# Tuning a Nanobody Against a Helix-Turn-Helix Protein

The target is a helix-turn-helix protein from Hyphomicrobiales.

Target sequence: MKLTQWRLTQIKTLTECAALFGLASARTYQRYETGETRADADLVEVIARRTDGQVTATDMHDTRLDWLKVNRPEKFPEAAE

Starting nanobody, numbered sequentially along the chain: EVQLQASGGGLVQAGGSLRLSCAASGSIGAFRLWAWYRQSPGKERELVAKSYKGKTRYADSVKGRFTISNDAAKNTVDLQMNSLKPEDTAVYYCNAEVLRRVRGILTVDDVWGQGTQVTVSS

Modelled complex:
């Protein structure tokens, strides 16, 4: 499931999730949760472990991809061939 | 833009009760996570109570003594604090996470109120 959905089903605040995933602040955590910032492999692994596998690497990838498609559409040129 | 205003703090004797209230201004949406935090001098801010979709959670130190409740029609969240102890002395902050969908992206506005002082004398 997506990270935002998981967090809300667990009734966790942004501040709680920042602490849970070892991040400096609620704002830093939120950027990963929305996809504004790409979560690197180490953070993706921490999230997967601490959500008991409910938030997967694919979930984090899809979240980032969705954000980019909306906010950085120039990164998705038409197929060249 | 959402703003929060917490009120209802004051001085109370140990064993007494207080009711804090937090009012939201502006459009707050249908999906929100309410929380109360507190901070004592020299300590980190700690979560006291939270509420989402009628489900509530409490810090172990306040279970059975504090009750969080909200009124969607008034856009308020309250904290009823009973059997107060000197260790409950702190500045209390309300927090709301307001879910919005911006251009198809689920976004959270993390809104904080000004603190209200609670002092419990022995």
């Amino acid at each position: 499931m997506k990270l935002t959905q998981w967090r809300l089903t667990q009734i966790k605040t942004l501040t709680e999730c920042a602490a849970l995933f070892g991040l400096a602040s609620a704002r830093t955590y939120q950027r990963y949760e929305t996809g504004e910032t790409r979560a690197d492999a180490d953070l993706v692994e921490v999230i997967a472990r601490r959500t008991d596998g409910q938030v997967t690497a694919t979930d984090m990838h899809d979240t980032r991809l969705d954000w980019l498609k909306v906010n950085r559409p120039e990164k998705f040129p038409e197929a060249a061939e | 833009e959402v703003q929060l205003q917490a009120s209802g703090g004051g001085l109370v004797q140990a064993g007494g009760s207080l009711r804090l209230s937090c009012a939201a201004s502006g459009s707050i949406g249908a999906f929100r996570l309410w929380a109360w935090y507190r901070q004592s001098p020299g300590k980190e801010r700690e979560l006291v109570a939270k509420s989402y979709k009628g489900k509530t959670r409490y810090a172990d130190s306040v279970k059975g003594r504090f009750t969080i409740s909200n009124d969607a029609a008034k856009n308020t969240v309250d904290l009823q604090m009973n059997s107060l102890k000197p260790e409950d002395t702190a500045v209390y902050y309300c927090n709301a996470e307001v879910l919005r969908r911006v251009r198809g992206i689920l976004t959270v506005d993390d809104v904080w109120g000004q603190g209200t002082q609670v002092t419990v004398s022995s």

All structures and binding outcomes here are computational predictions, a model's best guesses rather than measured results.

## 1. E97I + L106A

Both substitutions fall in the nanobody's CDR3. Glu97 forms a salt bridge with target Arg7, hydrogen-bonds to the backbone of target Leu14, and lies against that residue and Thr13. Nanobody Leu106 touches target Thr4.

Given E97I + L106A, the model would expect greatly diminished binding, so the starting design remains the incumbent, our best so far. No reliable complex emerges. Isoleucine can make neither of glutamate's polar bonds, a plausible cause, though L106A may contribute.

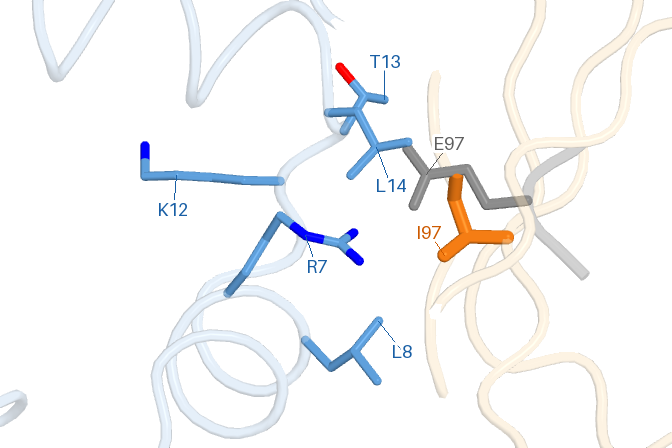
E97I near target Arg7, Thr13 and Leu14, with the old side chain gray, the new one orange and target residues blue. Throughout, dashed lines are the polar contacts of just the one model drawn; only those that persist from model to model count as bonds in the text.

## 2. Y52V

Tyr52, in CDR2, rests against Leu8 on a target helix. If we introduce Y52V, we see looser predicted binding, and the incumbent stays.

Valine touches target Ile11 instead, while nanobody Arg32 picks up Leu8. The short side chain probably cannot cover this greasy patch as well as an aromatic ring.

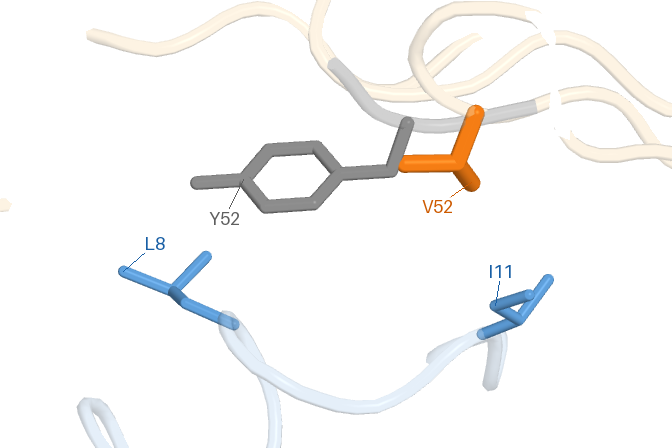
Y52V beside target Leu8 and Ile11.

## 3. R32I + V108I

Arg32, in CDR1, has no consistent partner. Val108, in CDR3, touches target Leu14 and hydrogen-bonds through its backbone to target Gln30.

Our calculations indicate that R32I + V108I favors complex formation, making this the new incumbent. Ile32 meets target Leu8, and Ile108 keeps the backbone bond but loses the Leu14 contact. Nanobody Tyr37 gains target Thr15, while nanobody Ile105 leaves target Trp67. A hydrophobic neighbor may suit Leu8 better than a charged one, but either substitution could be responsible.

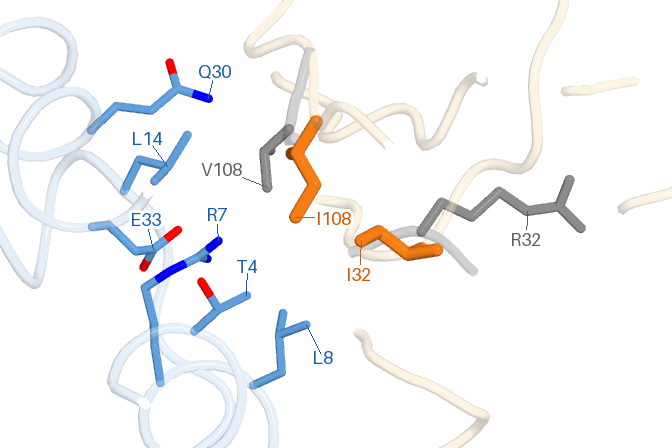
V108I and R32I with target residues including Leu8, Leu14 and Gln30.

## 4. I32L + I105T

Ile32 sits against target Leu8, and Ile105, in CDR3, against target Val70. With I32L + I105T, the model expects diminished binding, and we keep the incumbent.

Both replacements only graze those partners. Nanobody Leu33 picks up target Ile11 and Lys12, but nanobody Tyr37 loses Thr15. Slacker hydrophobic packing at either substituted site could explain the decline.

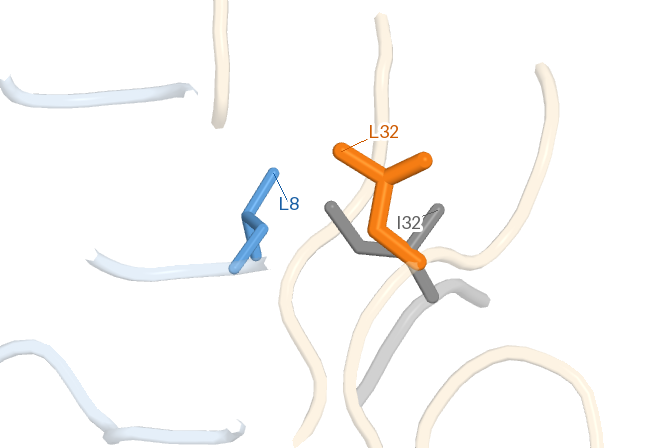
I32L next to target Leu8.

## 5. D110I

Asp110, in CDR3, lies against target Leu14. Introduce D110I, and predicted binding becomes far looser. The incumbent holds.

The model can no longer place the nanobody with confidence. Isoleucine looks like a natural partner for leucine, so the contact alone does not explain this. Aspartate's charge or compact shape may help support the loop.

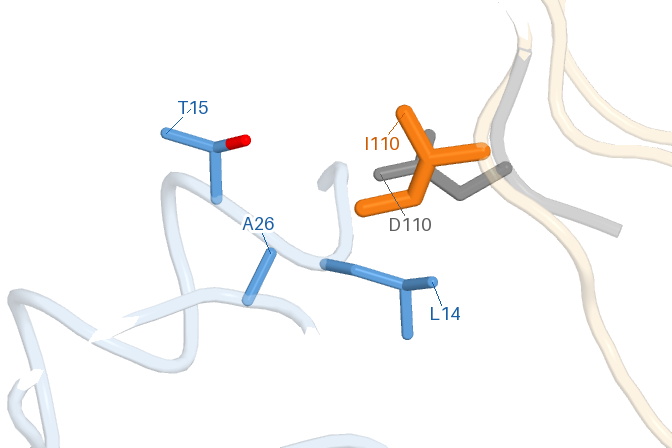
D110I near target Leu14, Thr15 and Ala26.

## 6. E97Y + R103L

Glu97 still bonds to target Arg7 and the Leu14 backbone, while Arg103, also in CDR3, now has no lasting contact. The calculations indicate that E97Y + R103L strongly disfavors complex formation, so the pair is dropped.

No dependable binding mode appears. Tyrosine is bulky and lacks the charge to pair with arginine, which makes it the likelier culprit, although R103L is not tested separately.

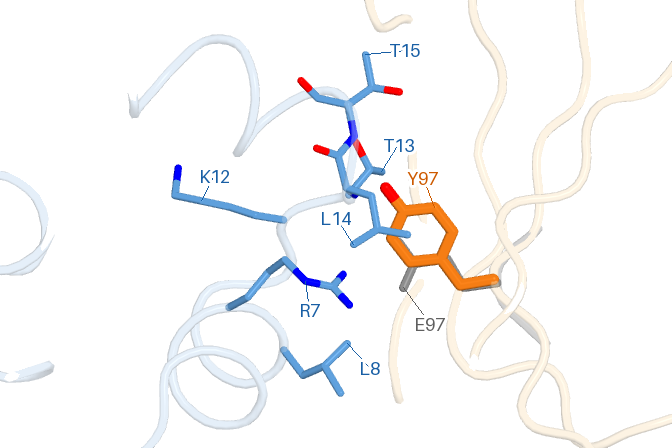
E97Y near target Arg7, Thr13 and Leu14, with the variant superimposed on the earlier design.

## 7. E97V + I108T

This step changes Glu97, the partner of target Arg7 and Leu14, along with Ile108, whose backbone bonds to target Gln30. Given E97V + I108T, the model would expect sharply diminished binding. The incumbent is unchanged.

The docking is again uncertain. Threonine could in principle keep a backbone bond, whereas valine cannot keep a salt bridge, so suspicion leans toward position 97.

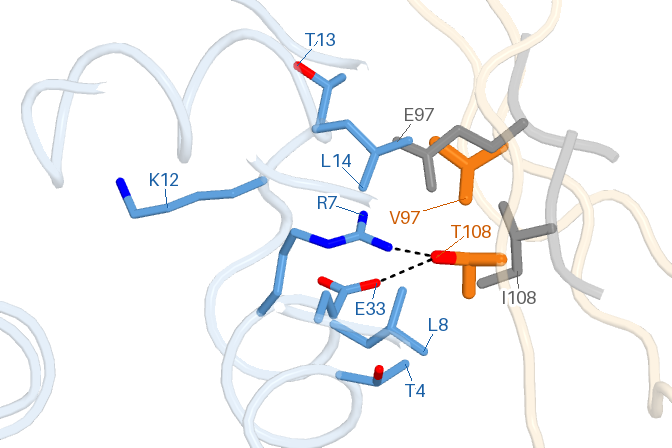
I108T and E97V among target residues including Thr4, Arg7 and Leu14.

## 8. F31E

Phe31, in CDR1, makes no regular contact with the target. If we introduce F31E, we see tighter predicted binding, and the variant becomes the incumbent.

Glu31 has no regular partner either. Elsewhere, nanobody Leu99, Ile105 and Leu106 gain target Leu8, Asp66 and Thr4, respectively. Nanobody Ile32 leaves target Leu8, and nanobody Tyr52 and Arg57 lose their packing against Ile11. The benefit seems indirect, perhaps arising from altered loop shape or overall charge.

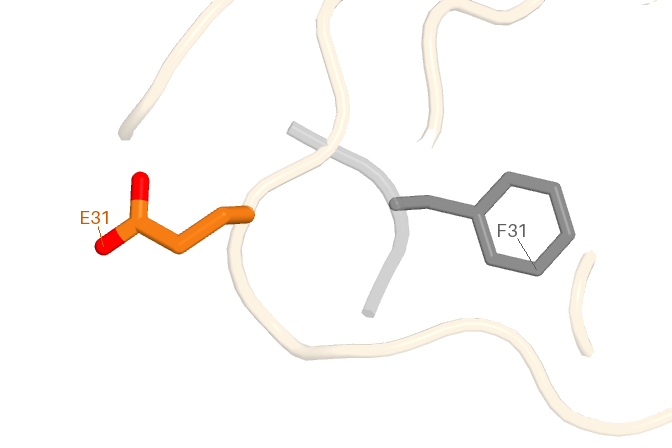
F31E with the earlier nanobody superimposed on the variant, and no target residue close enough to draw.

## 9. Y52Q

Tyr52 continues to cover target Leu8. Our calculations indicate that Y52Q disfavors complex formation, so tyrosine stays.

Glutamine only brushes target Leu8 and Ile11. Since both a small hydrophobic residue and a flexible polar one fall short, the ring's broad surface is probably what matters.

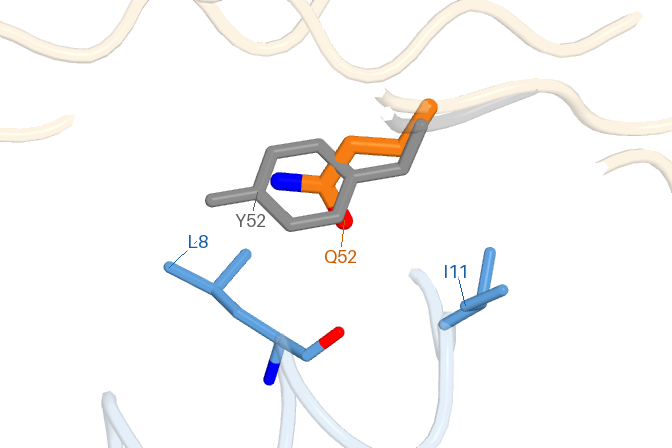
Y52Q beside target Leu8 and Ile11.

## 10. L33H

Leu33, in CDR1, touches Thr13 in a target loop. With L33H, the model expects much weaker binding, and the incumbent stands.

Histidine keeps the Thr13 contact and adds target Lys12, so touching more residues is no guarantee of improvement. A rigid, polar ring may fit this spot less well than leucine.

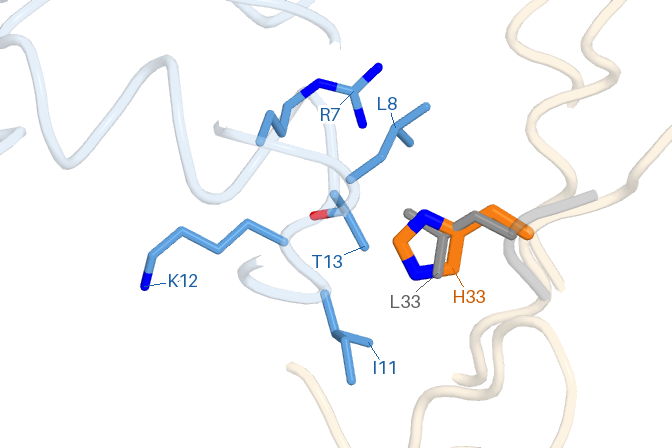
L33H near target Ile11, Lys12 and Thr13.

## 11. L33E

The same Leu33, next to target Thr13, now becomes acidic. Introducing L33E gives far looser predicted binding, and it is not kept.

The model finds no convincing arrangement. Target Arg7 and Lys12 are nearby, but their attraction may not repay the cost of burying a charge close to Leu8 and Ile11.

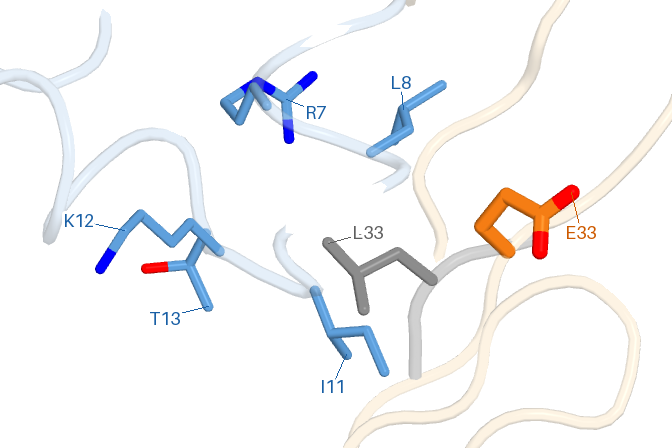
L33E with target Arg7, Leu8, Ile11, Lys12 and Thr13.

## 12. L33P + E97Y

Leu33 contacts target Thr13, and Glu97 holds target Arg7 and Leu14. The calculations indicate that L33P + E97Y heavily disfavors complex formation, leaving the incumbent in place.

No trustworthy complex results. Proline restricts the backbone and tyrosine removes the salt bridge, so either could be enough.

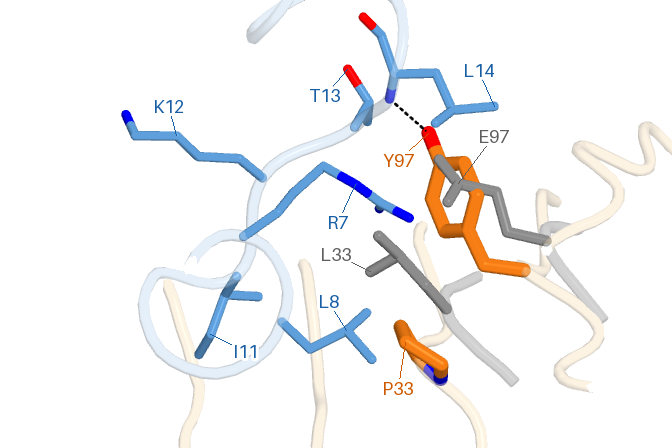
E97Y and L33P near target Arg7, Thr13 and Leu14.

## 13. L33S

Here Leu33, the neighbor of target Thr13, gives way to a small polar residue. Given L33S, the model would expect diminished binding, so leucine remains.

Serine just skims target Leu8, and the nanobody shifts. Its Tyr37 loses a hydrogen bond to target Thr13. Its Lys50 loses bonds to target Ile11 and Glu16, ending up against Lys12 and near the like-charged Arg7. Taken together, the variants suggest that leucine's size and hydrophobicity help seat the nanobody.

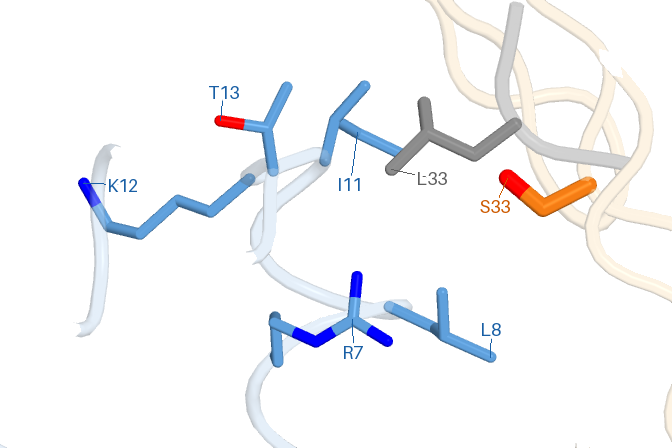
L33S near target Leu8, Ile11 and Thr13.

## 14. K50T

Lys50, in CDR2, hydrogen-bonds to the backbone of target Ile11 and forms a salt bridge with target Glu16, lying against both. If we introduce K50T, predicted binding holds roughly steady, and the incumbent is retained.

Threonine keeps the hydrogen bond. Nanobody Arg57 takes over the Glu16 salt bridge and also bonds to the Ile11 backbone, which probably compensates. At target Thr13, nanobody Tyr37 gains packing as Leu33 loses it.

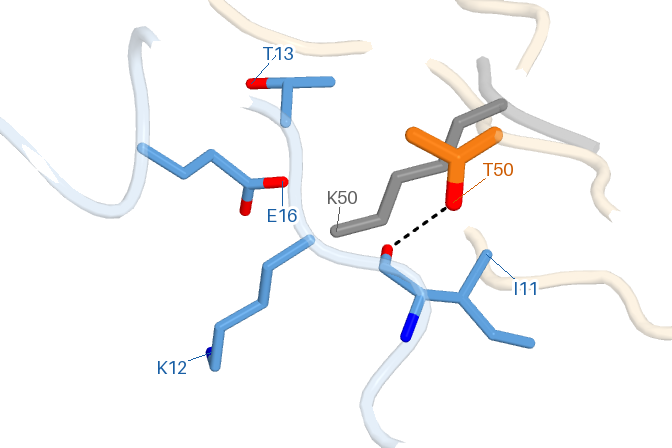
K50T with target Ile11, Lys12, Thr13 and Glu16.

## 15. K53R + V98I

Neither Lys53 in CDR2 nor Val98 in CDR3 has a consistent target contact. Our calculations indicate that K53R + V98I favors complex formation, and it becomes the incumbent.

Neither replacement engages the target directly. Nanobody Tyr52 regains target Ile11, while nanobody Leu33, Ile105 and Leu106 lose target Thr13, Asp66 and Thr4. These contacts do not readily explain the gain, and the two substitutions cannot be separated.

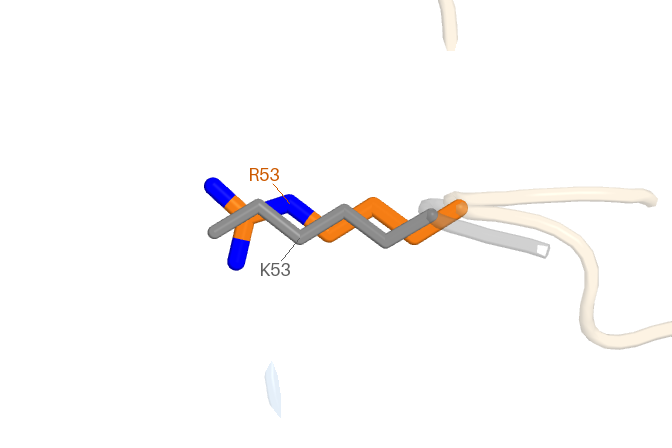
K53R, with no target residue near enough to draw.

## 16. I108T + D110Q

Ile108 bonds through its backbone to target Gln30, and Asp110 rests on target Leu14. With I108T + D110Q, the model expects diminished binding, and the pair is set aside.

The backbone bond disappears, both new residues make only faint contacts, and the nanobody moves. Its Leu33, Tyr52 and Arg103 gain target Leu8, Thr9 and Val70, but framework residues Tyr37 and Leu47 lose target Thr13, Thr15 and Glu16. This stretch of CDR3 may help set the docking angle.

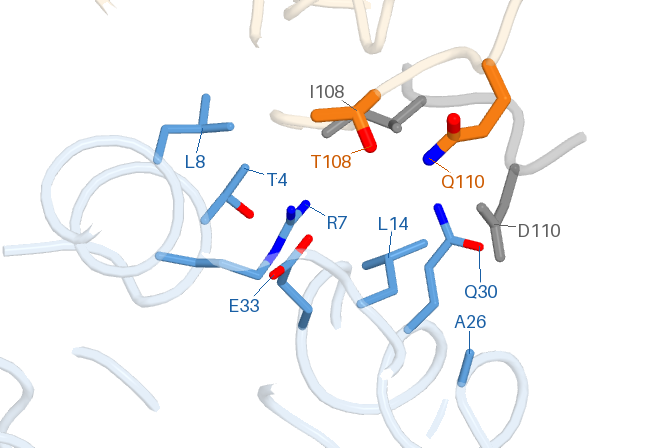
I108T and D110Q near target Arg7, Leu14 and Gln30.

## 17. L99V + I105A

In CDR3, Leu99 touches target Leu8, while Ile105 only grazes target Val70. Introduce L99V + I105A, and we see essentially steady predicted binding. The incumbent stays.

Val99 meets target Thr4, and Ala105 settles against Val70. Nanobody Leu33, Arg103 and Leu106 gain target Thr13, Val70 and Thr4, while nanobody Tyr37 and Leu47 lose their hold on Thr13, Thr15 and Glu16. Gains and losses appear to cancel.

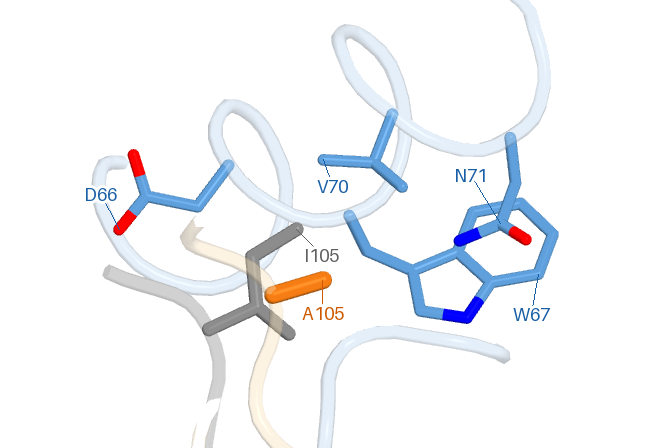
I105A near target Trp67 and Val70, with the earlier nanobody superimposed on the variant.

## 18. R57E + I105A

Arg57, in CDR2, lightly touches target Ile11, as Ile105 does target Val70. The calculations indicate that R57E + I105A disfavors complex formation, so it is not adopted.

Glu57 brushes target Gln10 and Ile11, Ala105 has no stable contact, and nanobody Tyr52 loses Ile11. I105A was tolerated alongside L99V, which points tentatively to the charge reversal. An acid may be unwelcome within reach of target Glu16.

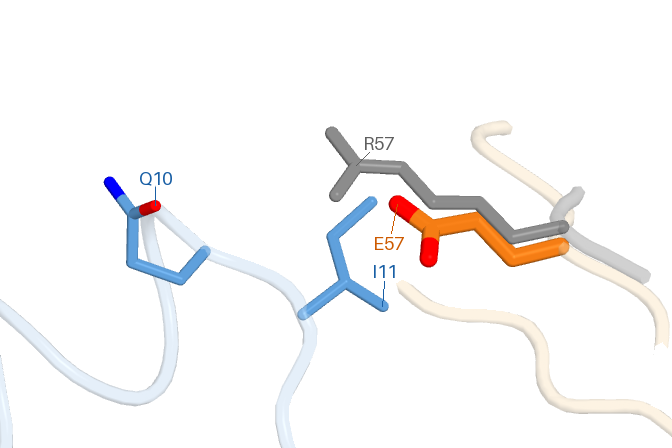
R57E beside target Gln10 and Ile11.

## What this target wants

The best design comes from step 15. It carries F31E + R32I + K53R + V98I + V108I and is predicted to bind far better than the start, with a confidently modelled interface.

Final nanobody: EVQLQASGGGLVQAGGSLRLSCAASGSIGAEILWAWYRQSPGKERELVAKSYRGKTRYADSVKGRFTISNDAAKNTVDLQMNSLKPEDTAVYYCNAEILRRVRGILTIDDVWGQGTQVTVSS

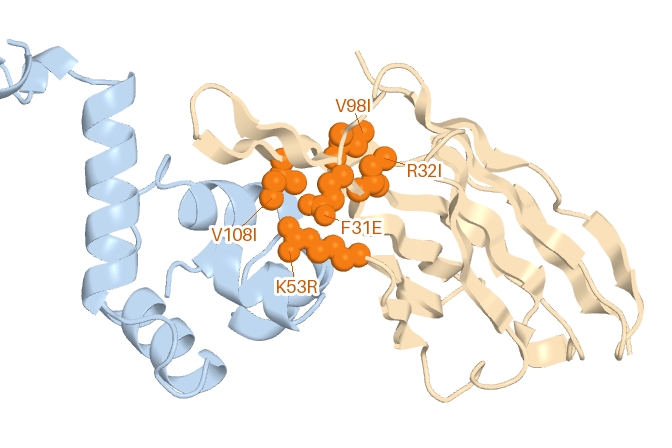
The final complex, with the target pale blue, the nanobody pale orange and side chains that differ from the start as orange spheres.

The predictions favor an acid at nanobody position 97, pairing with target Arg7 and the Leu14 backbone. Every variant lacking it fares far worse, though each carries a second substitution. They also favor an aromatic ring at 52 over target Leu8 and Ile11, supported by nanobody Leu99 on Leu8 and Lys55 on Ile11.

Target Glu16 appears to want a positive partner, normally nanobody Lys50, which also bonds to the Ile11 backbone. Arg57 can stand in. Framework Tyr37 supplies a hydrogen bond to target Thr13, and Leu47 a hydrophobic surface against Glu16. In CDR3, the preferred design keeps Asp110 against target Leu14 and a hydrophobic residue at 108 whose backbone bonds to target Gln30.

The predictions argue against polar or charged residues at nanobody position 33, where leucine is preferred even without a lasting contact. They also discourage isoleucine at 110, valine or glutamine at 52 and, less certainly, an acid at 57. The computed gains come from largely peripheral substitutions that leave the central polar bonds intact.